# Nanobody mutations against a Propionibacteriales DUF600 family protein

Target, a DUF600 family protein or one domain of it: MKDEAQESLTAVAKALARAASAGWTRAELRITAAGGMTETEVDVQLADGSVDTSAGLDREGRVAAYELRERMYEVGKGSWYNARVVLVPSGEVSVEFDYERPPFDGDADAELLIADQESWPRDAELLPVWHPSRG

Starting nanobody: QVQLQESGGGLVQAGGSLRLSCAASGSNSNIILMGWYRQAPGKQRELVAAILLDVHSNYANSVKGRFTISRDNAANTVYLQMNSLKPEDTAVYYCNVKRLGSGFRLPDYWGQGTQVTVSS

This is the structural model for those sequences.
Amino acid sequence: MKDEAQESLTAVAKALARAASAGWTRAELRITAAGGMTETEVDVQLADGSVDTSAGLDREGRVAAYELRERMYEVGKGSWYNARVVLVPSGEVSVEFDYERPPFDGDADAELLIADQESWPRDAELLPVWHPSRG
Amino acid sequence: QVQLQESGGGLVQAGGSLRLSCAASGSNSNIILMGWYRQAPGKQRELVAAILLDVHSNYANSVKGRFTISRDNAANTVYLQMNSLKPEDTAVYYCNVKRLGSGFRLPDYWGQGTQVTVSS
């Protein structure tokens, strides 16, 4: 991972930590992105077993999430469509990058996906079978 | 490639105070947890206090209200302010850092330790 991408990932983790309210036992961030559009969702598990689904990244965190995908771009490979970050108070962190499943749970318009491929191209053989740019 | 330097230990009377410092040098952009463990003779190393991502502090129950952890991000230095010290706090105190890696478990970094001795 390039130094700039590592900095963005750490900034995303910091933003997730800021979103985790008092009493949290687990925080999960999901990022989905294509064509310059980035959406984030945060779930915070609390000590009483409940899940706070109203939490979200602040502006700095949303910027870091966008920058993370951009900084992870590699010529030929492209970048990921979905990412998942899980943080617990002990400092254990889980990070997963998904290059295969459609962004936005498959709800992205073909135009957005084509624009993403034009801006952040993958080699044709690395495009998922569902991708509209796949010949 | 992270080196840790602890300082601030020593001998102090019960009820006294000490401030421990741990400075991280080298490549440290992926450090997500900085904290302190301690080990008394014949006992297992135990968590004392840690600060996660400069946001959340965590303390052992035995030190809550007496110890305070803080971090100077510009200096990449973590501090442990230890007040109302008790003979039971006598131990070697170790700085510990945890890193965020690119999908591989990275080993923690540990300092060499600094002795804290609390006389009654």

The site spans a target helix bearing Gln6, Leu9, Thr10, Lys14 and Ala17, the loop residue Trp24, and a strand-loop-strand segment around Leu87 to Val93. All three of the nanobody's binding loops, or CDRs, touch it. Both chains are numbered sequentially, without an antibody scheme.

All structures and outcomes here are computed predictions rather than measurements. Each mutant is made from, and compared with, the baseline: the best design so far.

## 1. Leu100Phe

In the Leu100Phe mutant, predicted binding is stronger than in the starting design. This CDR3 residue keeps the target's Leu9 and Val93 and adds Thr10, while losing a backbone hydrogen bond to Gln6. Binder Lys98 also leaves target Gly91. The ring plausibly suits this largely nonpolar patch, and Phe100 enters the baseline.

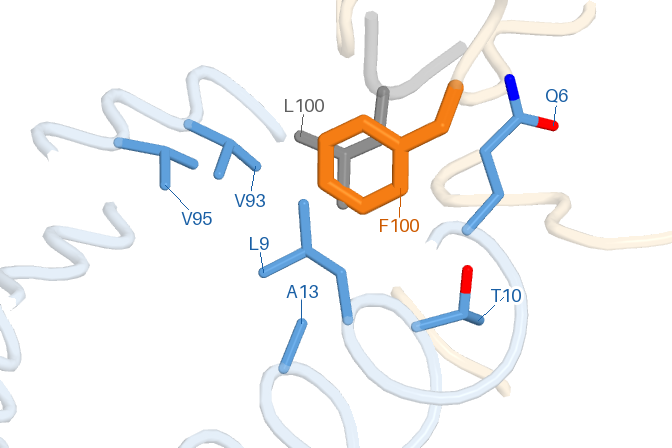
Leu100Phe near Gln6, Leu9, Thr10 and Val93, with the old side chain gray, the new one orange and target residues blue. Only one of the repeated predictions is pictured each time, with dashes for its possible hydrogen bonds; the text follows the consensus of the predictions, so the two can differ.

## 2. Asn30Asp

Asn30Asp gives a far worse predicted binder. In CDR1, Asn30 rests against target Gln6 and hydrogen-bonds to Thr10; with aspartate, no reliable complex emerges. The change removes a hydrogen-bond donor and may bring negative charge too close to the target's Asp3 and Glu7. Asn30 stays.

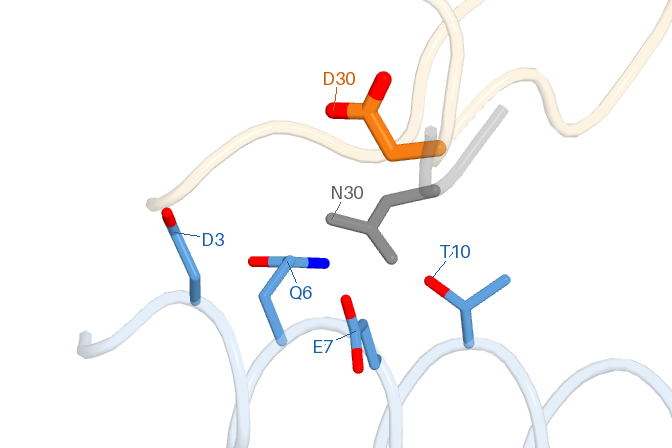
Asn30Asp with target Asp3, Gln6, Glu7 and Thr10.

## 3. Leu106Met

Versus the baseline, Leu106Met is predicted to be the stronger binder. Leucine at this CDR3 position only grazes target Val93, whereas methionine settles against it. The longer, flexible chain may reach more easily, though the contact change is small. Met106 is carried forward.

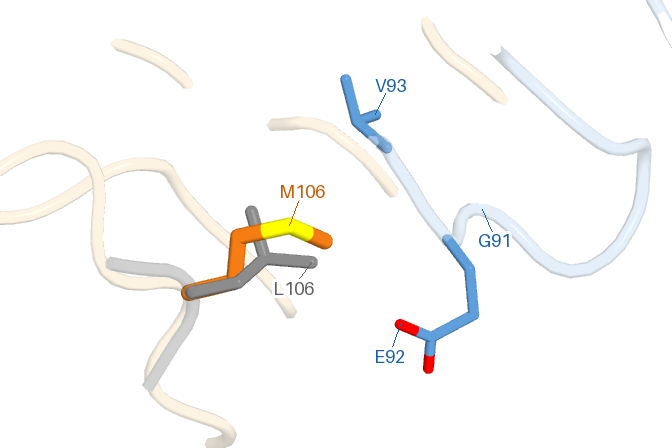
Leu106Met beside target Gly91, Glu92 and Val93.

## 4. Leu52Phe

With Leu52Phe, modelled binding is weaker than in the baseline. Leu52, in CDR2, nestles against the target's Trp24, Leu87 and Pro89. Phenylalanine keeps only Leu87 and turns toward Gly91 and Val93. Binder Asn30 also loses target Thr10, and binder Val55 loses Arg18. The ring seems a poor fit for the space leucine fills, and Leu52 is retained.

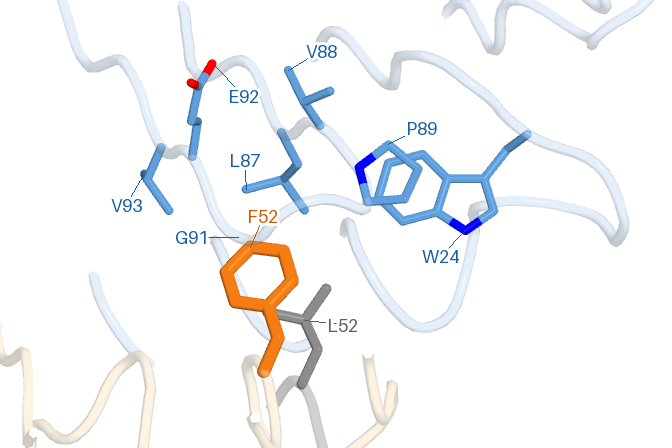
Leu52Phe among target Trp24, Leu87, Pro89, Gly91 and Val93.

## 5. Leu52Glu

Leu52Glu yields a much poorer binder in the prediction. Leucine's contacts with target Trp24, Leu87 and Pro89 give way to a complex too uncertain to interpret. A carboxylate here would probably lose its water without gaining a charged partner. The baseline stands.

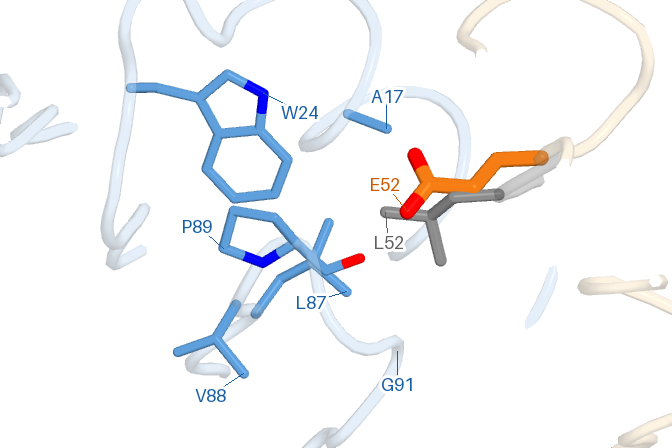
Leu52Glu laid onto the earlier design's pose, near target Trp24, Leu87 and Pro89.

## 6. Pro107Leu

Relative to the baseline, Pro107Leu is expected to bind more strongly. Neither residue makes lasting contact with the target, so contacts do not explain the gain. Removing proline's backbone constraint might let CDR3 settle differently. Leu107 joins the baseline.

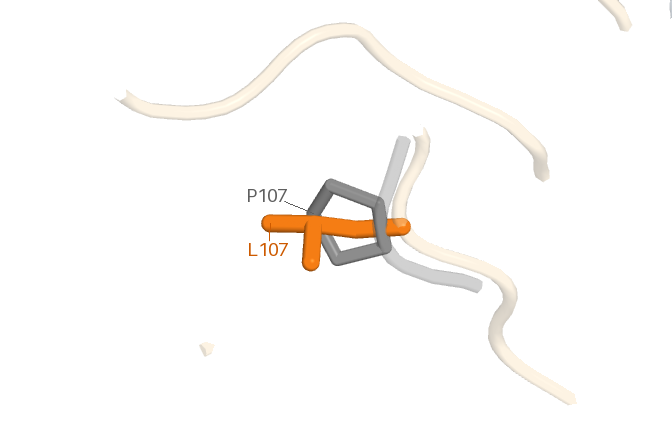
Pro107Leu, with no target residue close enough to draw.

## 7. Ser57Thr

In the Ser57Thr mutant, computed binding is about as strong as in the baseline. This CDR2 position has no consistent target contact with either small hydroxyl side chain. Neighboring Asn58 loses a hydrogen bond to the backbone of target Pro89, at no evident cost. Ser57 stays.

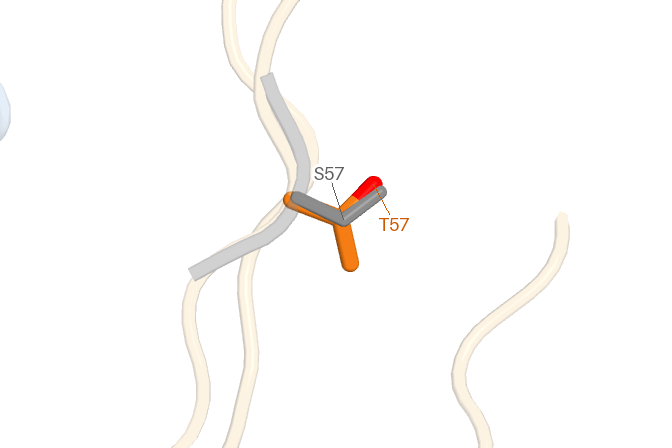
Ser57Thr, with no target residue within drawing range.

## 8. Asp108Asn

Asp108Asn brings essentially no change in predicted binding. Neither side chain engages the target steadily from this CDR3 position, which may be why removing the charge matters little. Asp108 remains.

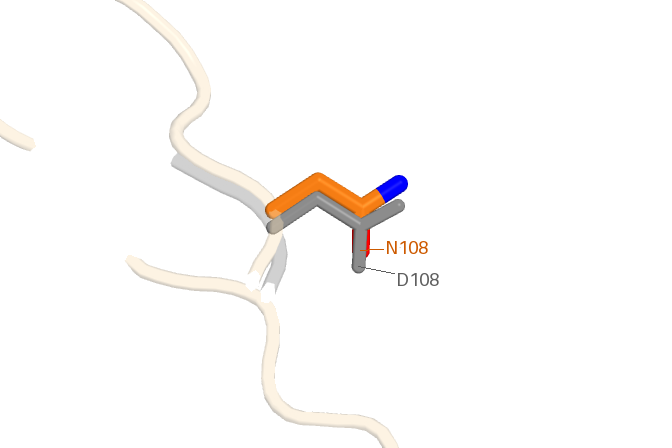
Asp108Asn, with no target residue near enough to show.

## 9. Met106Leu

Against the baseline, Met106Leu is predicted to be a roughly equal binder. The restored leucine lies against target Glu92, where methionine meets Val93. With Leu107 now next door, methionine's earlier advantage does not recur, so it may depend on the surrounding loop. Met106 is kept.

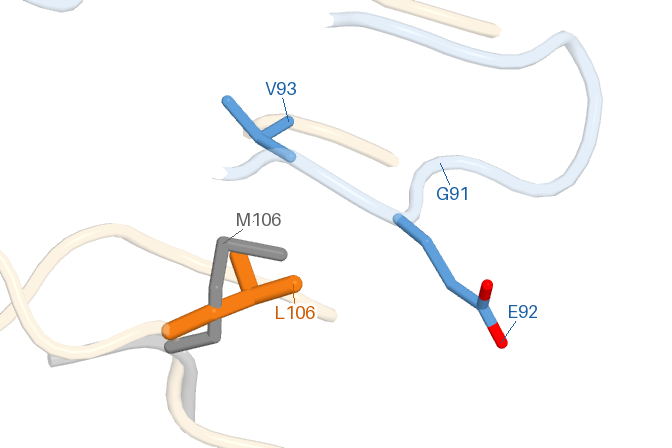
Met106Leu beside target Gly91, Glu92 and Val93.

## 10. Phe100His

In the Phe100His mutant, predicted binding is far weaker than in the baseline. Histidine still touches target Leu9 and Val93 but loses Thr10, while binder Phe104 gains Val95. Such modest shifts hardly account for the drop. More likely, a polar ring is costly to bury against these hydrocarbon side chains. The mutation is dropped.

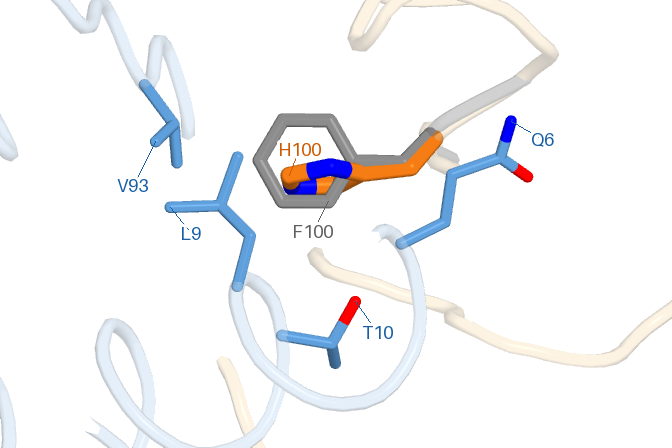
Phe100His with target Gln6, Leu9, Thr10 and Val93.

## 11. Leu52Phe

Leu52Phe, now on the baseline containing Leu107, gives a worse predicted binder. The ring again trades target Trp24 and Pro89 for Gly91 and Val93, keeping Leu87. Binder Ile32 loses target Gly91 and binder Val55 loses Lys14. Binder Asp54 gains packing and a salt bridge with Lys14, apparently too little to compensate. The repeat supports a shape mismatch, and Leu52 stays.

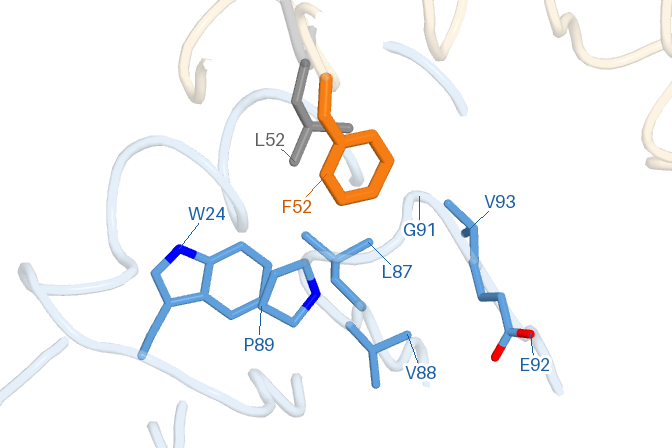
Leu52Phe with target Trp24, Leu87, Pro89, Gly91 and Val93.

## 12. Leu33Asp

Compared with the baseline, Leu33Asp is expected to bind far more weakly. Leu33, in CDR1, brushes the target's Pro89, Ser90 and Gly91; aspartate brushes only the latter two. Binder Val55 loses target Lys14, and binder Asn58 loses its hydrogen bond to the Pro89 backbone. Despite the light contact, a charge beside this uncharged loop may be costly, or may unsettle the neighboring CDRs. Leu33 is retained.

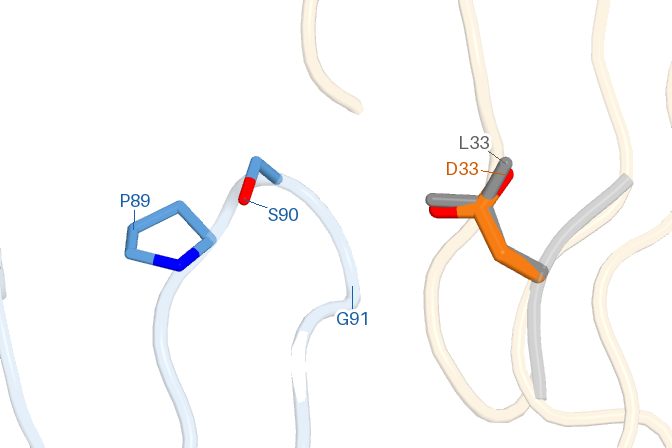
Leu33Asp next to target Pro89, Ser90 and Gly91.

## 13. Val55Asp

With Val55Asp, modelled binding is much weaker than in the baseline. Val55, in CDR2, lies against target Lys14, Ala17 and Arg18. Aspartate holds no stable contact, despite those two positive residues, and binder Asn58 again loses its bond to the Pro89 backbone. Valine probably exploits the alanine and the hydrocarbon stems of lysine and arginine, which a carboxylate covers poorly. Val55 stays.

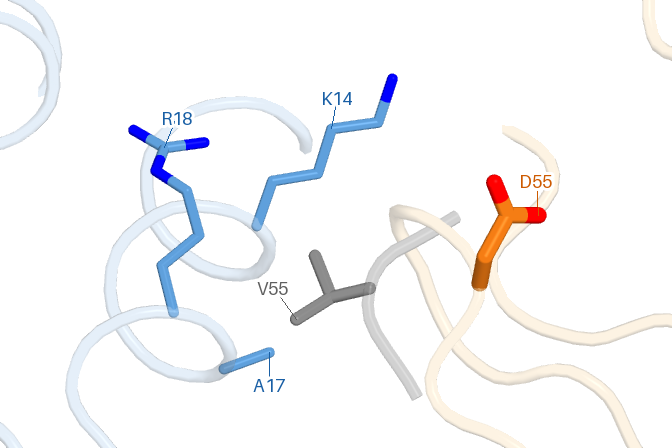
Val55Asp by target Lys14, Ala17 and Arg18.

## 14. Phe100Ile

Phe100Ile makes a better predicted binder. Isoleucine keeps target Leu9, adds Gln6 and gives up Thr10 and Val93. Binder Ile32 picks up Val93 and binder Phe104 picks up Val95, while Asn58 loses its bond to the Pro89 backbone. A compact branched residue may let its neighbors pack better. The histidine mutant also gains the Val95 contact, so staying nonpolar seems important too. Ile100 enters the baseline.

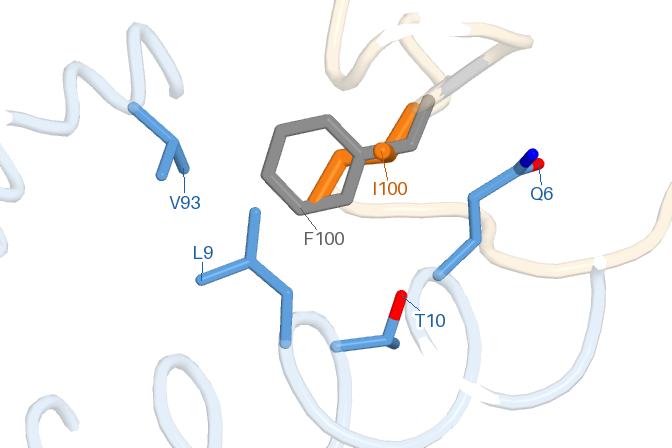
Phe100Ile with target Gln6, Leu9, Thr10 and Val93.

## 15. Phe104Arg

Versus the baseline, Phe104Arg is predicted to be by far the weaker binder. Phe104, in CDR3, sits in a mostly hydrophobic pocket of target Met1, Ala5, Gln6, Leu9, Leu68, Met72, Val95 and Phe97. Arginine keeps only Met1, Val95 and Phe97, and hydrogen-bonds to the Val95 backbone. Binder Ile100 stops packing against Gln6, though it and Gly101 gain backbone hydrogen bonds to that residue. These bonds apparently cannot replace the buried ring, so Phe104 is kept.

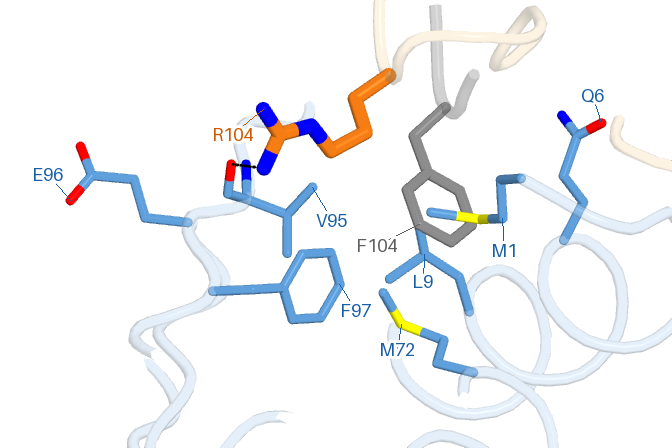
Phe104Arg among target Met1, Gln6, Leu9, Met72, Val95 and Phe97.

## The final design

The best design is the mutant from trial 14, carrying Leu100Ile, Leu106Met and Pro107Leu, all in CDR3. Its predicted binding is far better than that of the start, and its interface is modelled with confidence.

Final nanobody: QVQLQESGGGLVQAGGSLRLSCAASGSNSNIILMGWYRQAPGKQRELVAAILLDVHSNYANSVKGRFTISRDNAANTVYLQMNSLKPEDTAVYYCNVKRIGSGFRMLDYWGQGTQVTVSS

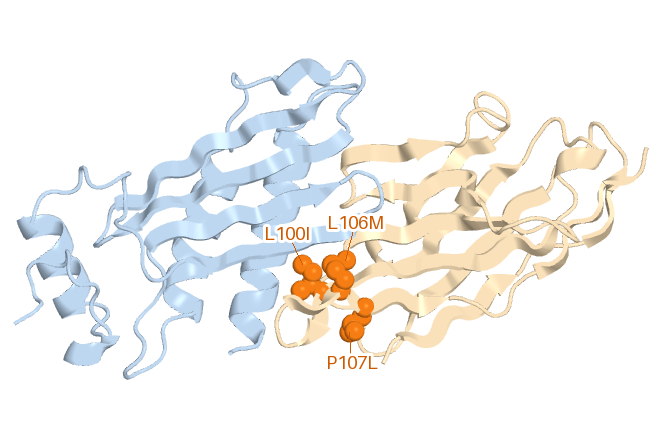
The final complex, with the target pale blue, the binder pale orange and side chains that differ from the start as orange spheres.

## What this target wants

The predictions favor a largely hydrophobic interface. In CDR3, they favor Phe104 in the pocket around target Leu9, Met72, Val95 and Phe97, and a nonpolar residue at 100 against Leu9, with isoleucine the best tried. Leucine is preferred to proline at 107, for unclear reasons, and alongside it either methionine or leucine serves at 106.

In CDR2, they favor Leu52 against target Trp24, Leu87 and Pro89, and Val55 against Lys14, Ala17 and Arg18. In CDR1, they favor neutral Asn30 bonding to target Thr10, and Leu33 beside Ser90 and Gly91. Binder Ile32, Leu53, His56 and Lys98, which forms a salt bridge with target Glu92, also contribute contacts but are untested. Positions 57 and 108 tolerate the conservative changes tried.

The predictions disfavor acidic residues at 30, 33, 52 and 55, phenylalanine at 52, histidine at 100 and arginine at 104. Neither a nearby opposite charge nor extra hydrogen bonds make up for lost nonpolar packing in these mutants.